# Side-chain replacements in a minibinder against a TIGR02391 family protein

Target, a TIGR02391 family protein from Thermoanaerobacterium: MKDGLYDMAVKIGKYFVKNRMTNVLDTVINFCESAKEVSNHEKEAKMKFFNMLYLANKNPFMLAGGNSYKIAFKKFVEGYLSIVFRFKNAECHNREFASLTPDEMLYVLGLANRYIKCNLT

Starting binder, 86 residues: MTEEERKVVEKIIAFLDKHAPPALKDFLGEKAKELAEAAEAGDGDKVAEIGEVMAKRMAEHGGPTLILFRFALIVLELEDLVKKNN

Predicted structure:
């Protein structure tokens, strides 16, 4: 386990707690897992994962949950992850997160999810 | 329509055949035909528009979130190919 992964998970968790955001990380984790499942290699999985995040913001009617869930999802994706659509694909402009493998992303998101549940409920 | 585009259209049809609600069979079949026609015409914006209509109707029937987003990814693949080739 890389020391930086734990620190990144805490940074994400603190972002949610500081901003009193509805916890949307189960959906984000499910998107990453689904992207891995339908992809043959890491680069393809990351591309599909970022595209899912972009599509969810473009099409919030496809997300389960109320308005606070959708607002929190958009805030995390656009604000923290800095997902931007360029030409043909979504890119993650949070360089530290974008450098992770899909498995590292799931680890970070999973720890952040636990942090939020311990600190907001 | 290119061979790559045709393969993605076939992937969309197969996905719908496997996952679409039975009640939407005729509607989605007609929309899949319209998707193929838009791709043949080189109209990537129309591909995106038709895909959004299809996803919205499936979402209204309570389709699982992950299935809707997996569908939307395949439609995005088609849109990108059509725009790249035109």
């Amino acid at each position: 386990m890389k020391d930086g992964l734990y620190d990144m998970a805490v940074k994400i968790g603190k972002y949610f707690v500081k901003n009193r955001m509805t916890n949307v990380l189960d959906t984000v984790i499910n998107f990453c897992e689904s992207a891995k499942e339908v992809s043959n290699h890491e680069k393809e999985a990351k591309m599909k994962f970022f595209n899912m995040l972009y599509l969810a913001n473009k099409n919030p009617f496809m997300l389960a949950g109320g308005n606070s869930y959708k607002i929190a999802f958009k805030k995390f994706v656009e604000g923290y992850l800095s997902i931007v659509f360029r030409f043909k694909n979504a890119e993650c402009h949070n360089r530290e997160f974008a450098s992770l493998t899909p498995d590292e992303m799931l680890y970070v998101l999973g720890l952040a999810n636990r942090y939020i549940k311990c600190n907001l409920t | 329509m290119t061979e790559e585009e045709r393969k993605v259209v076939e992937k969309i049809i197969a996905f719908l055949d496997k996952h679409a609600p039975p009640a939407l069979k005729d509607f989605l079949g007609e929309k899949a035909k319209e998707l193929a026609e838009a791709a043949e015409a080189g109209d990537g914006d129309k591909v995106a528009e038709i895909g959004e209509v299809m996803a919205k109707r499936m979402a209204e029937h309570g389709g699982p979130t992950l299935i809707l987003f997996r569908f939307a990814l395949i439609v995005l693949e088609l849109e990108d190919l059509v725009k790249k080739n035109n």

The site is mostly helical, with hydrophobic target residues F31, M52, L55, F61 and M62, and a loop carrying K88. Binder helix 3 rests on target F61 and M62, while helix 4 spans the site from F31 to K88.

All structures and binding outcomes here are computer predictions, not measurements. Each step makes replacements in the baseline, the best binder so far.

## Target F61 and the K88 loop

Step 1. Binder K56 lies against target F61, and binder K84 against target K88. What do K56S and K84H do?

Result: The modelled interaction gets weaker, and no reliable pose emerges. Serine may be too short to cover the aromatic ring, but either replacement could be responsible.

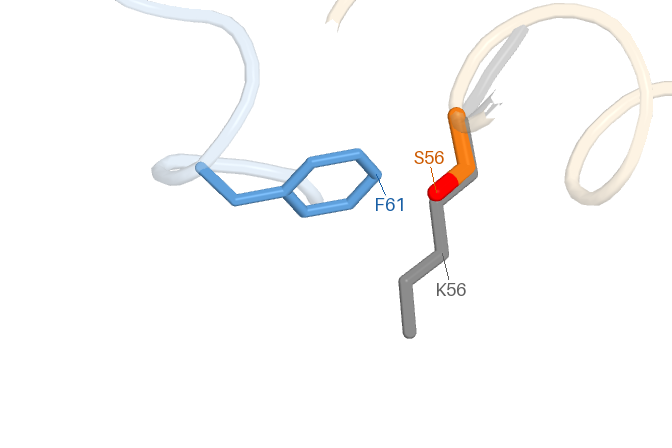
K56S beside target F61, with the old side chain gray, the new one orange and the target blue. Here and below, any dashes link polar atoms that lie close in one sampled model; the text counts only contacts that most of the models share.

Step 2. What about K56L with R70Q, where K56 touches target F61 and R70 grazes target S34, V38 and M52?

Result: The pair is strongly disfavored by the calculation. The binder cannot be placed with confidence, so contacts offer no explanation.

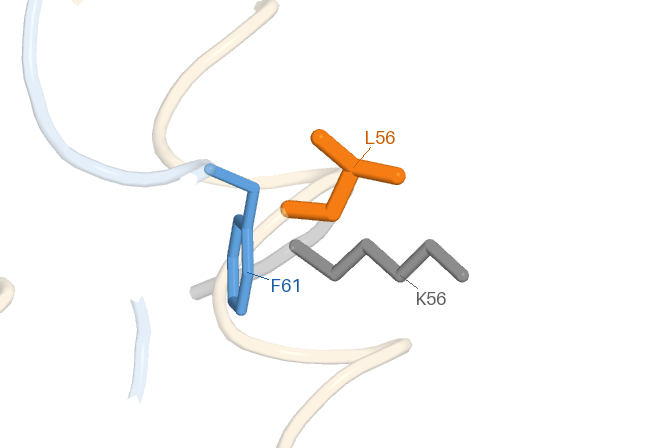
K56L beside target F61.

Step 3. How do K56G and D80R fare, replacing residues that meet target F61 and K88, respectively?

Result: They are expected to reduce affinity greatly, and the pose is uncertain. Glycine can destabilize a helix and arginine may repel target K88, though neither effect is isolated.

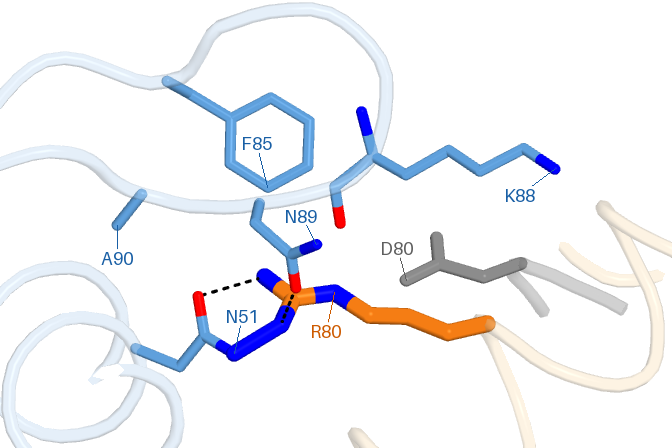
D80R with target N51, F85, K88, N89 and A90.

Step 4. Binder D80 and K84 both lean on target K88. What follows from D80Y and K84E?

Result: The calculation favors the pair, which enters the baseline. Y80 contacts target F85 and K88, and E84 forms a salt bridge with that lysine. Added packing and complementary charge may both contribute.

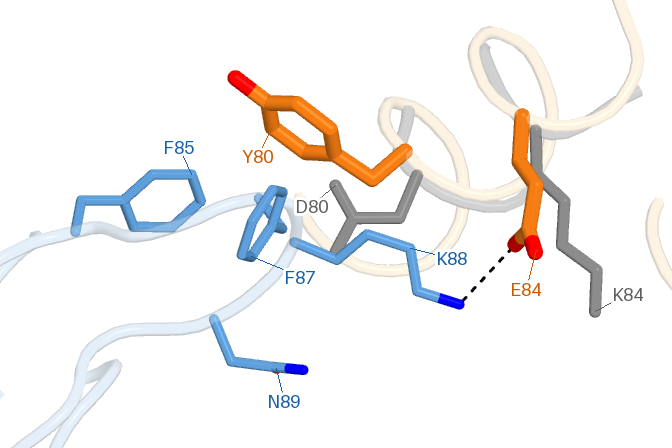
D80Y and K84E with target F85, F87, K88 and N89.

Step 5. Binder K56 touches target F61, and R70 now rests on target V38. What happens with K56R and R70T?

Result: Affinity is expected to fall. R56 keeps the F61 contact, while T70 has no lasting partner. The pose shifts: binder E4 pairs with target K88, but binder L66 leaves target N30 and F31 for V38. The rearranged fit may be poorer overall.

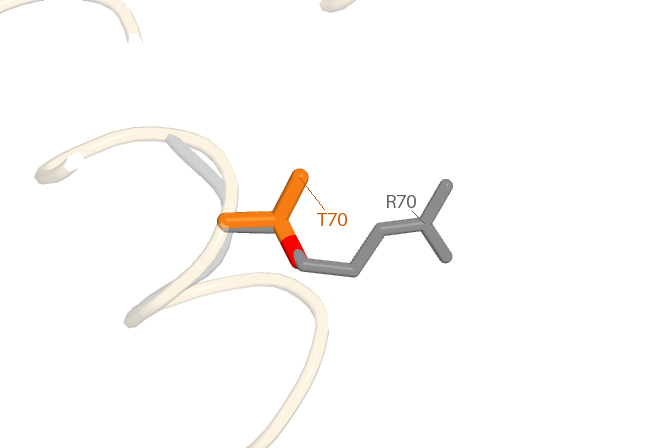
R70T, with the old binder laid onto the new pose and no target residue near enough to draw.

Step 6. Binder Y80 sits against target F85 and K88, and E84 pairs with that lysine. What is the effect of Y80W and E84Q?

Result: The modelled interaction gets much weaker, with no dependable pose. Glutamine gives up the charge and tryptophan may be too bulky, but their effects cannot be separated.

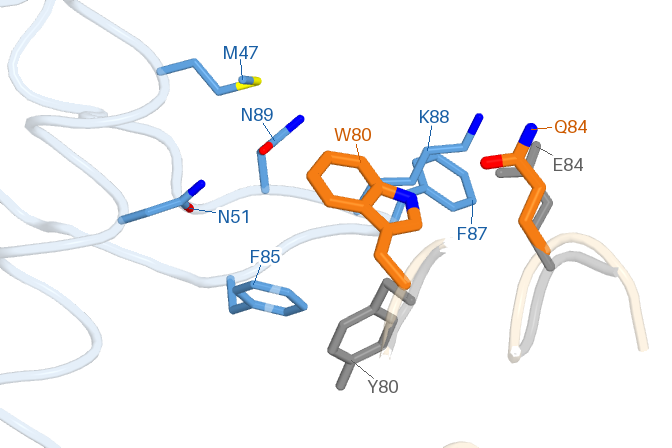
Y80W and E84Q among target residues including F85, F87 and K88.

## Helix 4 along target L55, K58 and F85

Step 7. Binder R70 contacts target V38, while A72 only brushes target L55 and M62. What do R70S and A72L change?

Result: The pair is expected to enhance affinity greatly and is carried forward. L72 nestles against target L55, N59 and M62, while S70 makes no stable contact. In a shifted pose, binder L76 reaches target Y54 and K58, and binder E79 forms a salt bridge with K58, though binder A59 and L66 lose contacts. Filling space, removing the long arginine, or both may allow this fit.

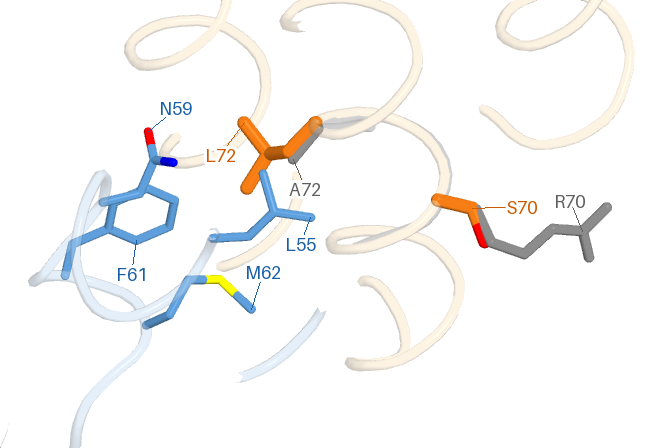
A72L and R70S with target L55, N59, F61 and M62, the old binder laid onto the new pose.

Step 8. Binder Y80 now lies against target F85 and F87. How does Y80N fare alone?

Result: The calculation strongly disfavors it. N80 touches target K88 and hydrogen-bonds to its backbone, and binder A59 regains target F61. In this baseline, those gains apparently cannot offset the lost aromatic packing.

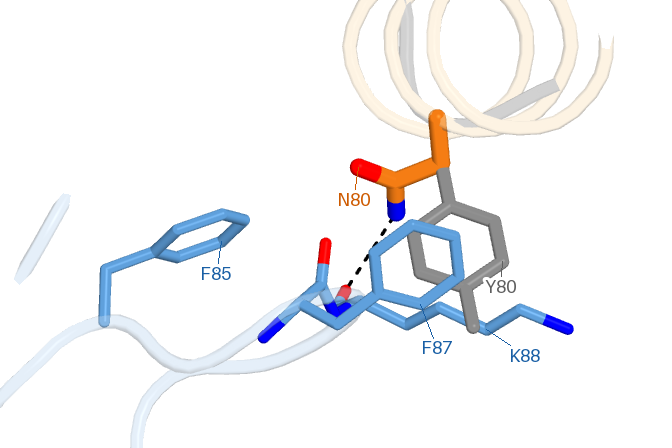
Y80N with target F85, F87 and K88, the old binder laid onto the new pose.

Step 9. Binder K56 meets target F61, and E79 has its salt bridge to target K58. What comes of K56R and E79Q?

Result: Predicted affinity drops sharply. R56 still touches F61, but Q79 has no steady partner. The lost charge pair is a plausible cause, though arginine may share the cost.

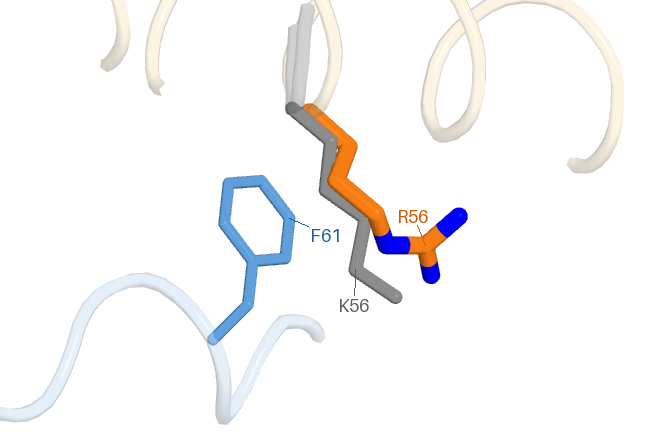
K56R beside target F61.

## The hydrophobic patch around target M52 and L55

Step 10. Binder L72 contacts target L55, N59 and M62, while E77 skims target K88. What about L72Y with E77D?

Result: This variant is heavily disfavored by the calculation and yields no trustworthy pose. Tyrosine may crowd the interface, and aspartate generally suits helices less well than glutamate.

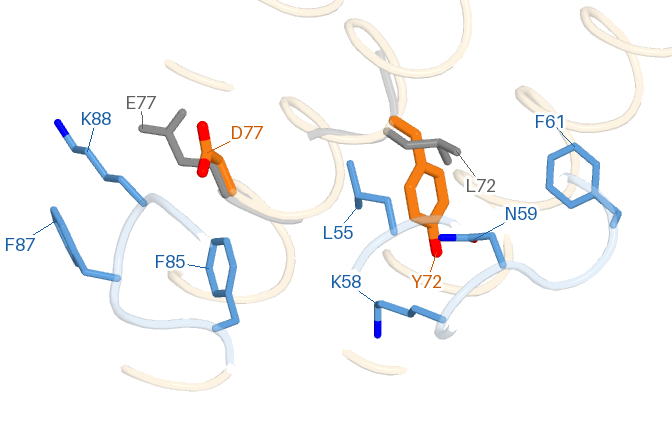
L72Y and E77D laid onto the earlier design's pose, with target residues including L55, N59 and K88.

Step 11. Binder F69 presses against target F31, M52, L55, A56 and M62. What does F69V do?

Result: The modelled interaction gets stronger, and V69 joins the baseline. It retains target F31, M52 and M62, while binder E52, A59 and T65 gain target N59, F61 and F31, respectively. Binder L76 leaves target Y54 and K58, and E79 loses its salt bridge. The smaller side chain may let its neighbors settle closer.

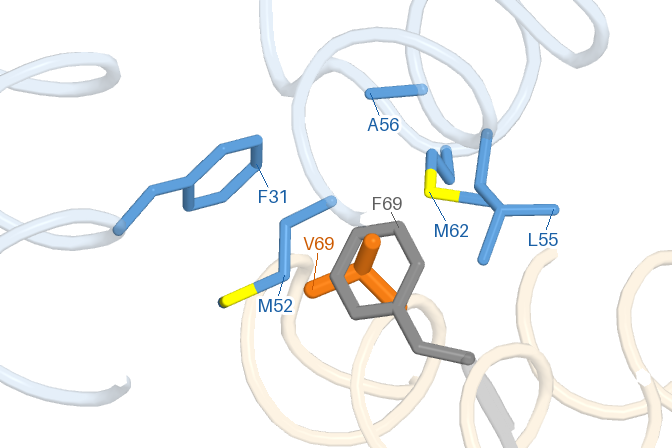
F69V with target F31, M52, L55, A56 and M62.

Step 12. Binder L73 sits on target N51, M52 and L55. How does the design respond to L73P?

Result: Proline is expected to reduce affinity greatly. Of those partners it keeps only L55, and the pose shifts, drawing helix 3 contacts away from target N59 and F61. Proline lacks a backbone hydrogen-bond donor and probably distorts helix 4.

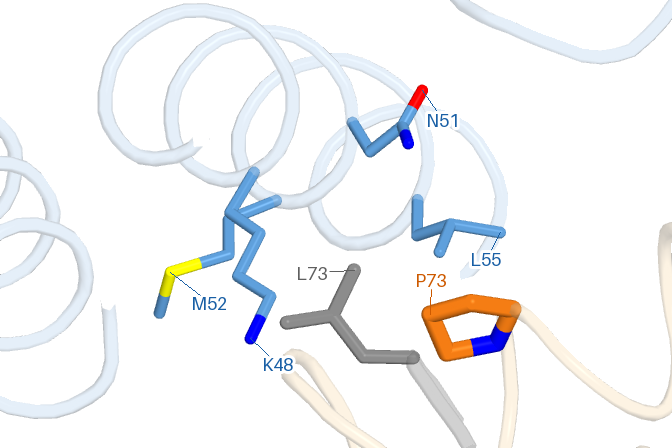
L73P with target K48, N51, M52 and L55.

## The target's K88 loop and the surface near N59

Step 13. Binder A48 has no regular target contact, and Y80 touches target F85 and K88. What happens with A48M and Y80N?

Result: The pair is favored by the calculation and becomes part of the baseline. M48 grazes target L55, N80 contacts target K88 and hydrogen-bonds to its backbone, and binder E52 gains a hydrogen bond to target N59. The contrast with step 8 suggests that context matters, whether through M48, V69 or both.

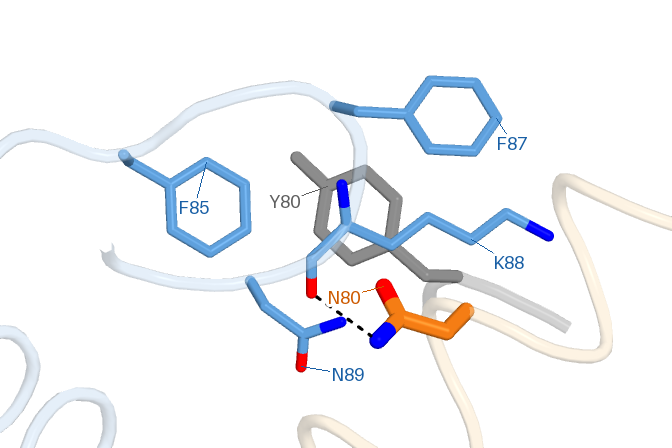
Y80N with target F85, F87, K88 and N89.

Step 14. Binder N80 holds the backbone of target K88, and E84 pairs with its charge. What do N80M and E84T bring?

Result: Predicted affinity is about the same, so the baseline stays. M80 lies against target F85 and K88, while T84 touches and hydrogen-bonds to K88. The new contacts seem to substitute for the old.

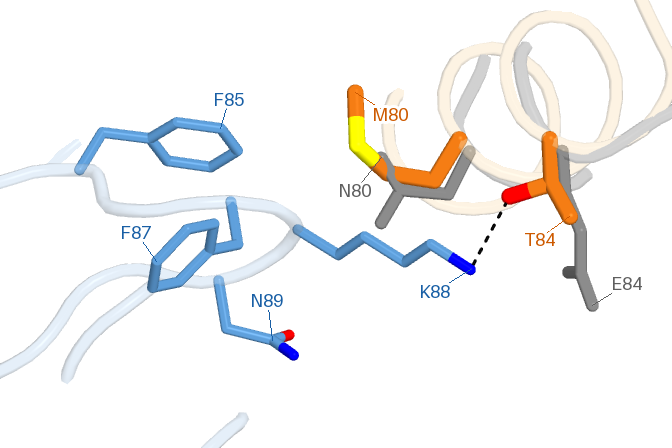
N80M and E84T with target F85, F87, K88 and N89.

Step 15. Binder L72 rests on target L55, N59 and M62. What is the effect of L72G?

Result: The modelled interaction is essentially unchanged, and L72 is retained. G72 scarcely reaches target L55, and binder E52 loses its hydrogen bond to target N59. The contacts do not explain this tolerance, which cautions against crediting leucine alone for step 7.

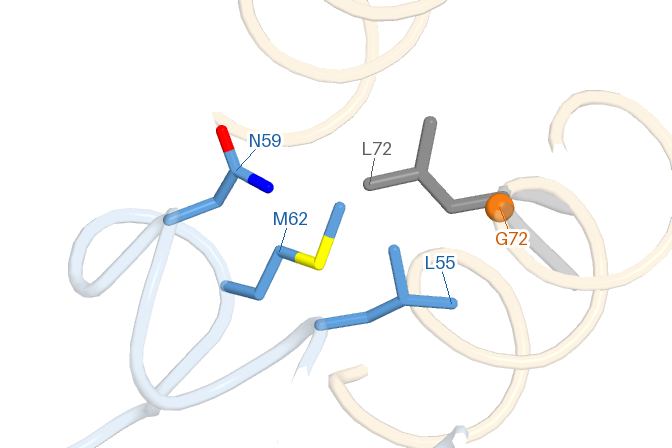
L72G with target L55, N59 and M62.

Step 16. Binder D45 has no consistent target partner, while L72 meets target L55, N59 and M62. How do D45E and L72M fare?

Result: The calculation shows no clear preference, and the baseline stands. E45 also lacks a partner, and M72 keeps target L55 and M62, as might be expected of two conservative replacements.

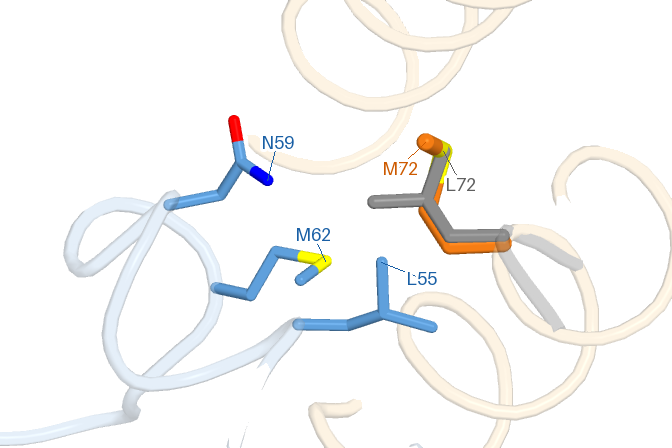
L72M with target L55, N59 and M62.

## The whole interface

The best design comes from step 13 and carries A48M, F69V, R70S, A72L, D80N and K84E. Its interface is confidently modelled, and its predicted affinity is far above that of the starting binder.

Final sequence: MTEEERKVVEKIIAFLDKHAPPALKDFLGEKAKELAEAAEAGDGDKVMEIGEVMAKRMAEHGGPTLILVSFLLIVLELENLVKENN

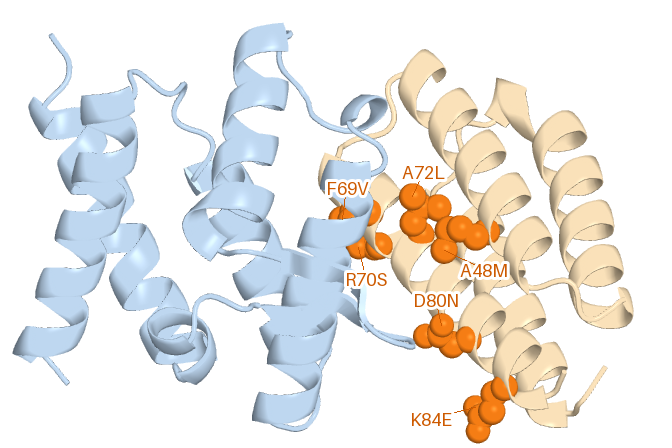
The final complex, with the target pale blue, the binder pale orange and side chains that differ from the start as orange spheres.

The predictions favor an unbroken helix 4 presenting a hydrophobic face to target F31, M52, L55 and M62. Binder L66, L68, V69 and L73 form much of it, with valine preferred to phenylalanine at 69 and leucine to proline at 73. Leucine at 72 is favored together with serine at 70, although the final background also accepts glycine or methionine at 72.

On helix 3, binder A55, K56 and A59 cover target F61, and binder E52 engages target K58 and N59. Keeping K56 is the cautious choice, since every variant replacing it is disfavored, though always alongside another replacement.

Near target K88, the predictions support an acidic or hydrogen-bonding side chain at binder position 84, with N80/E84 and M80/T84 about equal. The preference at 80 depends on the rest of the design. Besides proline at 73, they argue against the pairs Y80W/E84Q and L72Y/E77D, both of which put a larger aromatic side chain into the interface.